# Editing a nanobody against RhaS

The target is the bacterial L-rhamnose operon regulatory protein RhaS.

Target sequence: MWLRENYRETLQVDKLAGTLNMAPSTLYKYFKKITTLSPLQYQKRLRLDEAQRLMLVEDCDVTEAALMVGYESANQFGREYKRLFGEPPRKNVVNIKTGRQ

Starting nanobody, numbered sequentially along its chain: QWQLVESGGGLVQAGGSLRLSCTASGRTISTYYLGWYRQTAGNEREWVAYIKPDGKTRYADSVKGRFTISRDNAKNTVYLQMNSLKPEDTAVYYCAAIPVGRGGYGDDDFEISWGQGTPVTVSS

Predicted structure:
């Protein structure tokens, strides 16, 4: 819930644990148990999902999408996007829009 | 190598307005995406708005309807008009220049060029 509303911000485990009245180590364990991801990995997933949506639905180019979701480097964005979706950003979006995937 | 210099920040009461300016030297801005970001202590920079070379603009949801980005290529300057300011808008505001990538597939050439920042404080 909180992570979806704050996906553009750097995740701060201590802040979230304080909001939930919980020790940070306890929060990390429960979060990973429920989601199978660390809080940082989950935030990265949300950023990349939003970047894909921006390119598919809002017709953002790759640069626009990367910047809007908080990447400052095309290299980092491209690597992380490909790791999650299996293809570089533009190729993936073109394939989805043309039905090749 | 170029410099981006912000100005126009300051203290303003809630409901008020400020106009930020950012002037570039060393290169022309005409072919760059230009943007504004802001940062509060302990947090990463947050995207606020950008304007493309063709004039198309986009805004973060938190500022839509209140902020307007514009550019004047003849003066090598980008502006952020901030109206209906709220205490939540308090931050250091940074001008950014973003080169347009050439290829589109994993274009590896963009790096954001940053100004030094101009502080904005909105009091209640």
């Amino acid at each position: 819930m909180w992570l979806r509303e704050n996906y553009r911000e750097t995740l701060q485990v201590d802040k979230l644990a304080g909001t939930l009245n919980m020790a940070p180590s306890t929060l990390y364990k429960y979060f990973k148990k429920i989601t199978t991801l660390s809080p940082l990995q989950y935030q990265k997933r949300l950023r990349l999902d939003e970047a894909q949506r921006l390119m598919l639905v809002e017709d953002c180019d790759v640069t626009e999408a990367a910047l809007m979701v908080g990447y400052e480097s095309a290299n980092q964005f491209g690597r992380e996007y490909k790791r999650l979706f299996g293809e570089p950003p533009r190729k993936n979006v073109v394939n989805i829009k043309t039905g090749r995937q | 190598q170029w410099q981006l210099v912000e100005s126009g920040g300051g203290l303003v009461q809630a409901g008020g307005s400020l106009r930020l300016s950012c002037t570039a030297s060393g290169r022309t801005i005409s072919t760059y995406y230009l943007g504004w970001y802001r940062q509060t202590a302990g947090n990463e920079r947050e995207w606020v708005a950008y304007i493309k070379p063709d004039g198309k603009t986009r805004y973060a949801d938190s500022v839509k309807g209140r902020f307007t980005i514009s550019r004047d290529n003849a003066k090598n300057t980008v502006y952020l008009q901030m109206n209906s300011l709220k205490p939540e808008d308090t931050a250091v505001y940074y001008c950014a220049a973003i080169p347009v990538g050439r290829g589109g597939y994993g274009d590896d050439d963009f790096e954001i060029s940053w100004g030094q920042g101009t502080p904005v404080t909105v009091s209640s």

All structures and binding outcomes here are computed predictions, not measurements.

## Trial 1: I98->F + E111->D

For I98->F + E111->D, predicted binding to the target is lower. Both edits lie in CDR3, where one enlarges a hydrophobic side chain and the other shortens an acidic one. Neither design can be placed reliably on RhaS, so contacts cannot explain the drop. The starting design remains the incumbent, the best so far and the basis for the next trial.

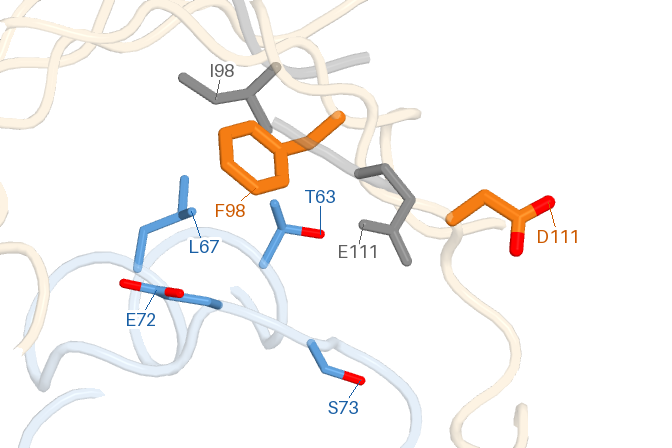
I98->F + E111->D with target T63, L67, E72 and S73, showing old side chains in gray, new ones in orange and target residues in blue. These views use one predicted model apiece and draw its polar contacts as dashes; the text goes by what most predictions agree on, which may be fewer bonds.

## Trial 2: Y50->I + T57->A

The binder is altered by Y50->I + T57->A, and its predicted grip tightens greatly. It now settles into a defined position on RhaS. Within CDR2, I50 only grazes target L67, and A57 makes no lasting contact. The smaller side chains may let their neighbors seat better, though their separate effects are unknown. Both edits pass into the new incumbent.

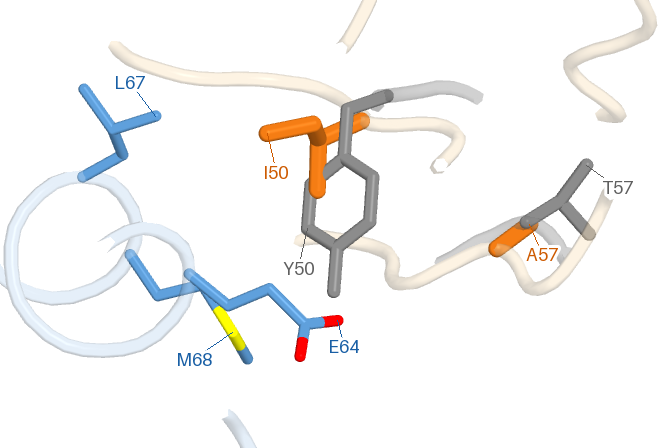
Y50->I + T57->A with target E64, L67 and M68.

## Trial 3: R58->V + D109->F

The prediction is that R58->V + D109->F weakens binding. In CDR2, R58 forms a salt bridge with target E64, hydrogen-bonds to the backbone of E58 and D59, and rests against C60 and M68. Valine merely brushes target E64 and M68. In CDR3, phenylalanine gives up the hydrogen bonds from D109 to target S73, A74 and N75. New packing elsewhere, on target V62, T63 and L67, apparently cannot offset putting hydrophobic groups at these polar sites.

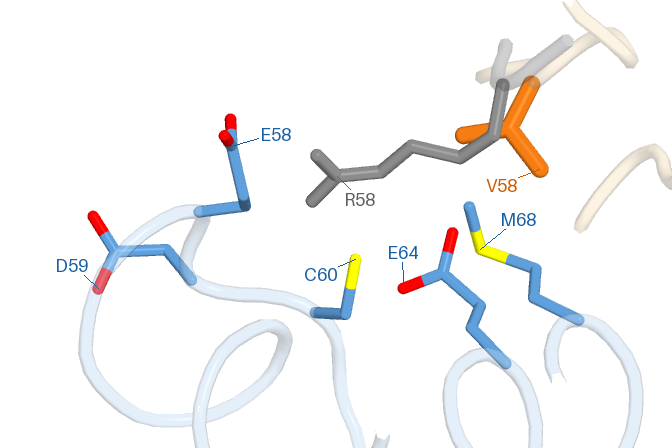
R58->V with target E58, D59, C60, E64 and M68.

## Trial 4: Y33->S + I98->T + I112->H

Versus the incumbent, Y33->S + I98->T + I112->H is predicted to bind far worse. In the incumbent, Y33 of CDR1 hydrogen-bonds to target D61 and lies against T63 and E64, while CDR3 residues I98 and I112 meet target L67 and E72, respectively. The variant has no dependable placement. Smaller or more polar side chains probably remove too much packing at once.

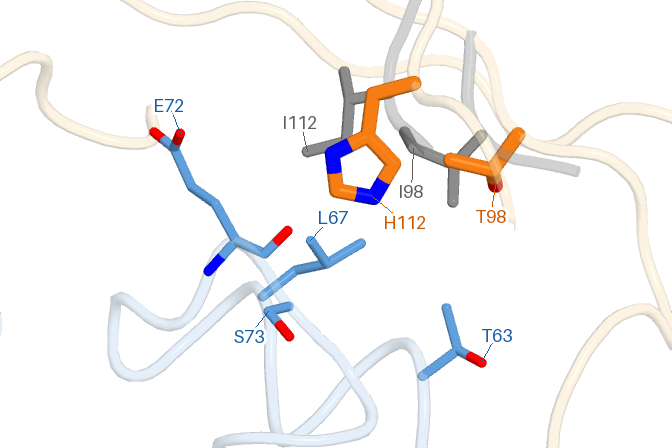
I112->H + I98->T, overlaid on the earlier design's pose, with target T63, L67, E72 and S73.

## Trial 5: I98->L + D109->I

With I98->L + D109->I present, the binder's hold is expected to loosen. Leucine preserves the contact with target L67. Isoleucine, however, lacks the hydrogen-bonding side chain of D109 and only skims target N75, and the binder's neighboring F110 comes away from target L67 and E72. A hydrophobic residue at 109 may unsettle this part of CDR3, although the new shape at 98 could contribute.

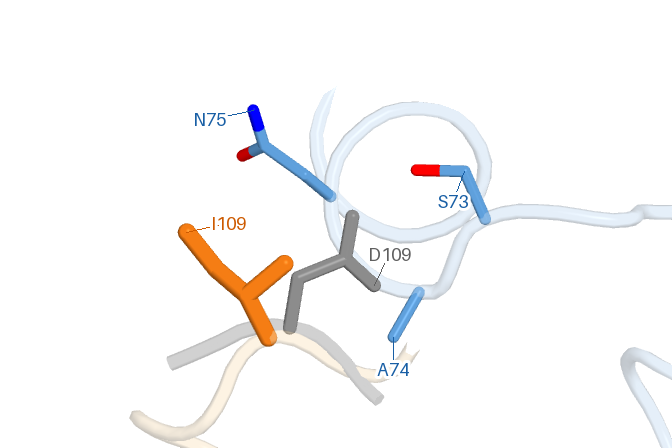
D109->I with target S73, A74 and N75.

## Trial 6: R58->H + D109->Q + I112->R

For R58->H + D109->Q + I112->R, the computed binding verdict is strongly unfavorable. No clear binding arrangement survives. Histidine is shorter than arginine and mostly uncharged, so it is unlikely to span target E64 and the E58 and D59 backbone. Glutamine lengthens the side chain beside target S73, and arginine replaces compact packing against target E72. Any of these could matter.

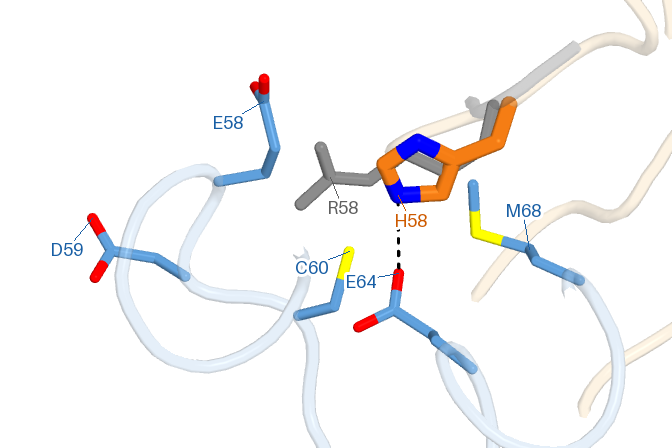
R58->H with target E58, D59, C60, E64 and M68.

## Trial 7: K52->R + I98->L

For K52->R + I98->L, predicted binding is much lower. The incumbent's K52, in CDR2, forms salt bridges with target D61 and E64, and its I98 sits against target L67. Both edits preserve chemical class, yet the variant no longer docks convincingly. Perhaps arginine's broad tip fits between the acids less well than lysine's small amino group, but the leucine may share the blame.

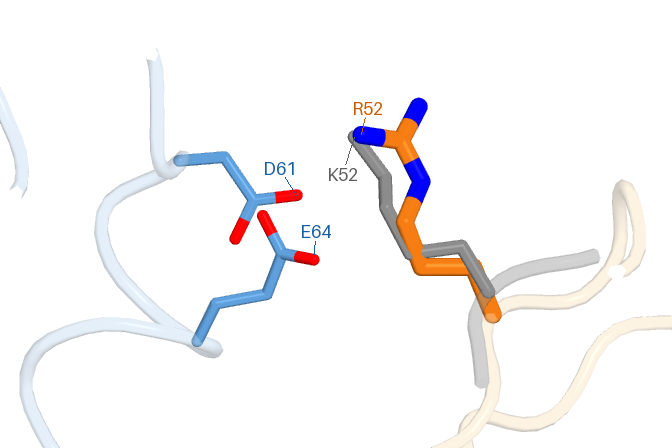
K52->R with target D61 and E64.

## Trial 8: I50->Y + G104->R

The binder is altered by I50->Y + G104->R, and its modelled grip loosens sharply. Beforehand, I50 lightly touches target L67, and G104 in CDR3 skirts target V62, A74, G78, P88 and P89. Afterward, the binder's position is uncertain. The restored ring may hinder the seating of CDR2, while arginine may bring unwelcome positive charge toward target R90.

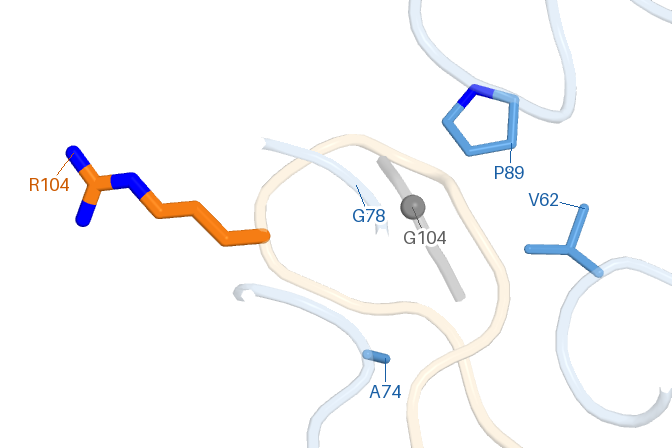
G104->R, overlaid on the earlier design's pose, with target V62, A74, G78 and P89.

## Trial 9: R58->Q + G103->A + I112->M

The expectation is that R58->Q + G103->A + I112->M weakens binding greatly. The variant finds no settled orientation. Glutamine can donate hydrogen bonds but cannot replace the salt bridge from R58 to target E64, a plausible cost. The other edits confound that reading: alanine restricts the loop near target V62 and A74, and methionine reshapes the side chain that meets target E72.

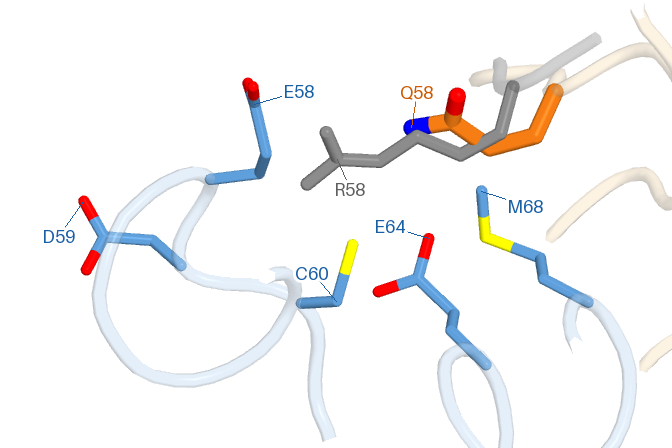
R58->Q with target E58, D59, C60, E64 and M68.

## Trial 10: Y105->A + F110->M

Versus the incumbent, Y105->A + F110->M is predicted to bind worse. In CDR3, the ring of F110 spreads across target L67, E72, S73 and A74, whereas methionine reaches only T63 and A74. Alanine at 105 also drops the contact with target P88. Losing the broad, rigid face of F110 is a likely cause, though the edits are not tested apart.

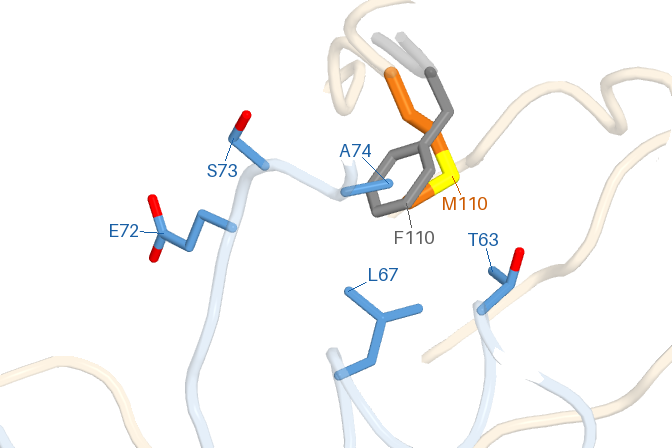
F110->M with target T63, L67, E72, S73 and A74.

## Trial 11: Y33->R + G106->F

With Y33->R + G106->F in place, the binder's hold is expected to loosen. Arginine gains a salt bridge to target D61 and still meets T63, but loses tyrosine's packing against D61 and E64. In CDR3, G106 grazes target N75, while phenylalanine finds no consistent partner. The result suggests that an added charge pair need not make up for a well-fitted ring.

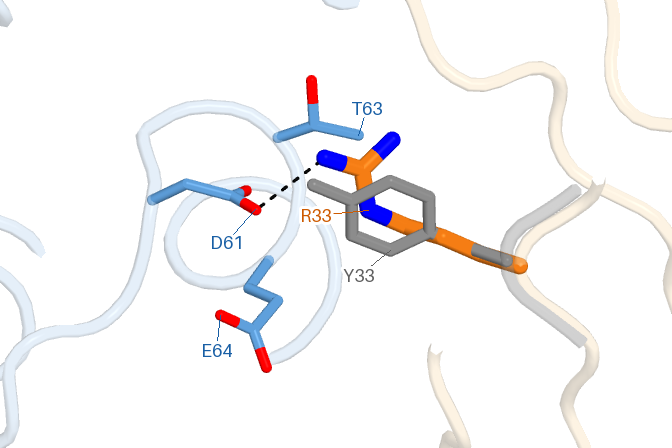
Y33->R with target D61, T63 and E64.

## Trial 12: R102->Q + G104->W

For R102->Q + G104->W, the predicted binding verdict is neutral. In CDR3, glutamine exchanges arginine's faint contacts with target V62 and R90 for packing against T63. Tryptophan replaces glycine's glancing contacts by lying along target R90, K91 and V94. There seems to be room for bulk here, but the extra contact brings no clear benefit, and neither edit is kept.

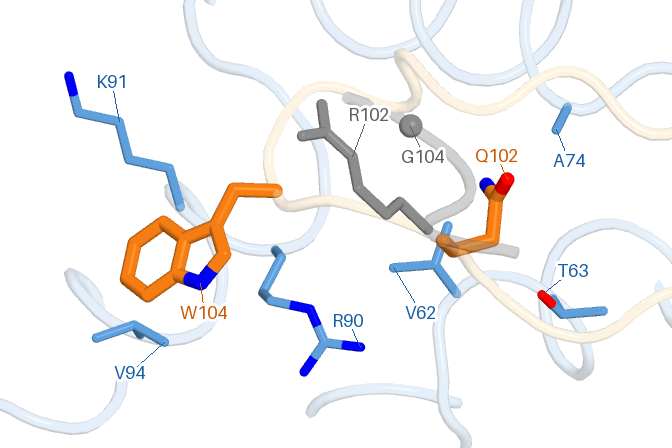
G104->W + R102->Q, with the old binder overlaid on the new pose, beside target V62, T63, A74, R90, K91 and V94.

## Trial 13: K52->R + R58->S + Y105->R

For K52->R + R58->S + Y105->R, computed binding is far lower. The variant lacks a trustworthy fit to RhaS. Binder K52 and R58 normally converge on target E64, and these edits reshape one charged group and remove the other, probably disrupting that network. The ring resting on target P88 also gives way to a positive charge.

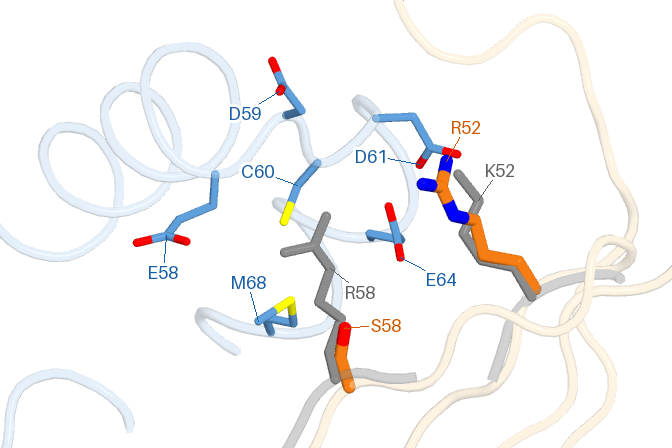
R58->S + K52->R with target E58, D59, C60, D61, E64 and M68.

## Trial 14: I50->W + D107->Q

The binder is altered by I50->W + D107->Q, and its predicted grip becomes much looser. Its placement is again unresolved. In the incumbent, D107 of CDR3 has no stable target partner, while I50 sits just within reach of target L67. Tryptophan may crowd that space, although an indirect effect of glutamine on CDR3 cannot be excluded.

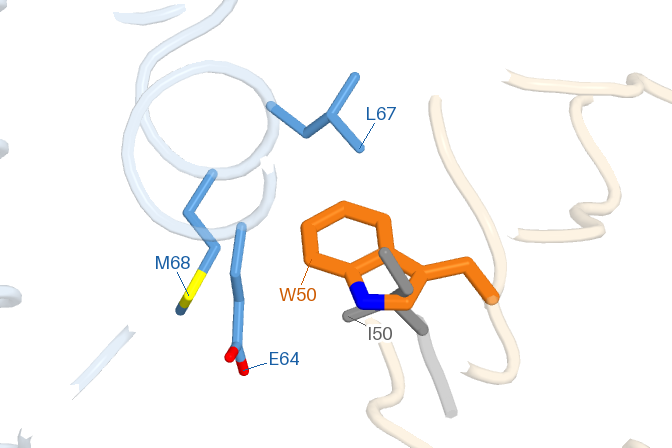
I50->W with target E64, L67 and M68.

## Trial 15: Y105->F + D107->N

The prediction is that Y105->F + D107->N leaves binding about unchanged. The ring at 105 switches from target P88 to V62, position 107 stays unengaged, and framework W114 picks up target E72. Neither the tyrosine hydroxyl nor the aspartate charge appears essential. With no clear gain, the incumbent stands.

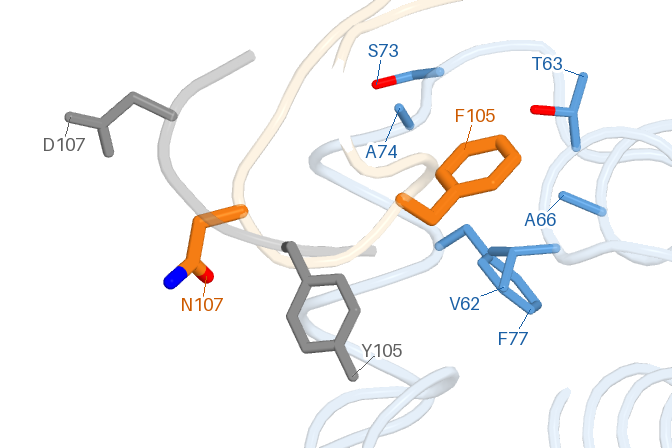
Y105->F + D107->N, with the old binder overlaid on the new pose, beside target V62, T63, A66, S73, A74 and F77.

## Trial 16: I29->F + D107->V + D109->T

Versus the incumbent, I29->F + D107->V + D109->T is predicted to bind better. Position 29 in CDR1 has no persistent target contact either way, and V107 only brushes target R90. Threonine surrenders the hydrogen bonds of D109, keeping just a light touch on target A74.

The binder shifts, however: its V100 meets target T63, and its D108 hydrogen-bonds to that same residue, despite approaching the similarly charged target D61. A less acidic CDR3 that retains a small polar residue at 109 may seat more comfortably. All three edits enter the new incumbent.

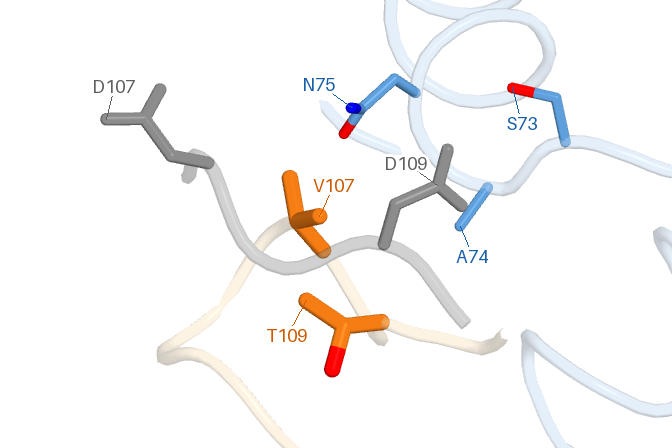
D109->T + D107->V with target S73, A74 and N75.

## Trial 17: P99->L + Y105->S

With P99->L + Y105->S present, the binder's hold is expected to tighten. Neither new CDR3 residue engages RhaS consistently, and the incumbent's Y105 only skims target P88 and P89. Elsewhere, framework R45 gains a salt bridge to target E72. Binder D108 leaves the repulsive neighborhood of target D61 but loses its hydrogen bond to T63, and binder I112 loses contact with target L67. The benefit is probably indirect, through a change in loop shape. Both edits are carried forward.

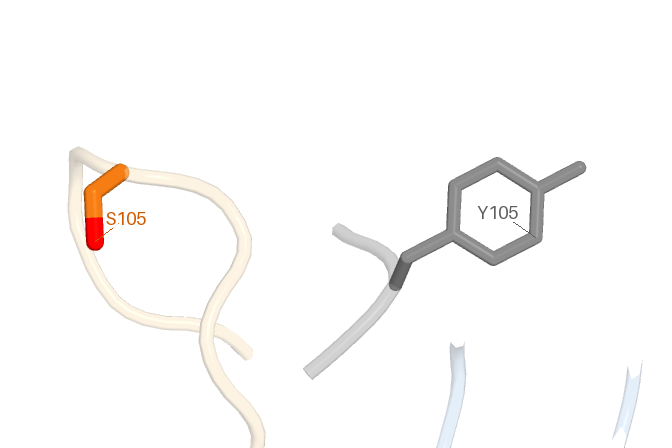
Y105->S, with the old binder overlaid on the new pose and no target residue near enough to draw.

## Trial 18: F29->I + I50->Y

For F29->I + I50->Y, the computed binding verdict is unfavorable. Position 29 still has no regular partner. Where I50 hardly reaches target L67, tyrosine hydrogen-bonds to target E64 and presses against E64 and M68. Meanwhile, binder R58 trades its salt bridge with target E64 for one with E58. Tyrosine may thus gain its contacts at the expense of a more useful one next door. The incumbent is retained.

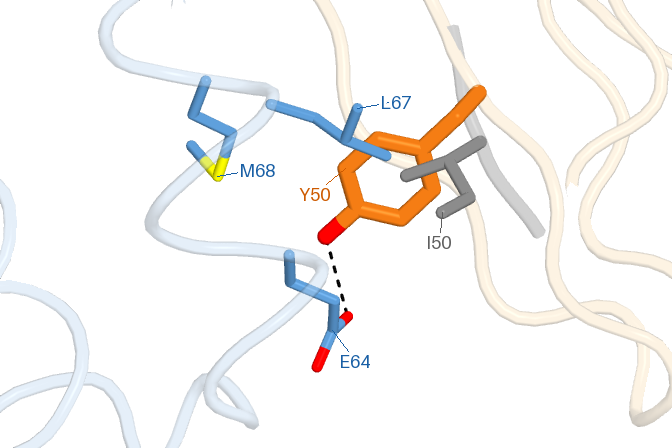
I50->Y with target E64, L67 and M68.

## The resulting design

The best design comes from trial 17 and carries I29->F + Y50->I + T57->A + P99->L + Y105->S + D107->V + D109->T. It is predicted to bind far better than the start, with moderate confidence in the modelled interface.

Final sequence: QWQLVESGGGLVQAGGSLRLSCTASGRTFSTYYLGWYRQTAGNEREWVAIIKPDGKARYADSVKGRFTISRDNAKNTVYLQMNSLKPEDTAVYYCAAILVGRGGSGVDTFEISWGQGTPVTVSS

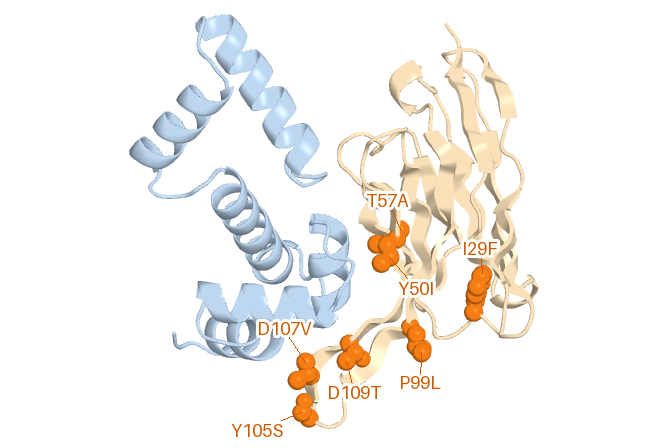
The whole final complex, with the target in pale blue, the binder in pale orange and side chains that differ from the start as orange spheres.

## What RhaS wants from a binder

The predictions favor precisely placed positive charges against the target's acidic patch. Binder K52 pairs with target D61 and E64, while binder R58 reaches target E64 and the E58 backbone. Beside them, tyrosine at 33 supplies both a ring and a hydrogen bond to target D61.

Around target T63, L67 and M68, they favor hydrophobic packing from binder W47, I98, V100 and the broad aromatic face of F110. Target E72 takes a salt bridge from binder R45 and packing from I112 and W114, while target R90 pairs with binder D108.

Since every trial combines edits, preferences at single positions remain inferences. The predictions favor an aliphatic residue such as isoleucine at binder position 50 and a small polar one at 109, and they tolerate some variety at 105 and 107. They argue against large aromatics at 50, hydrophobic residues at 109, removing the rings at 33 or 110, and replacing K52 or R58.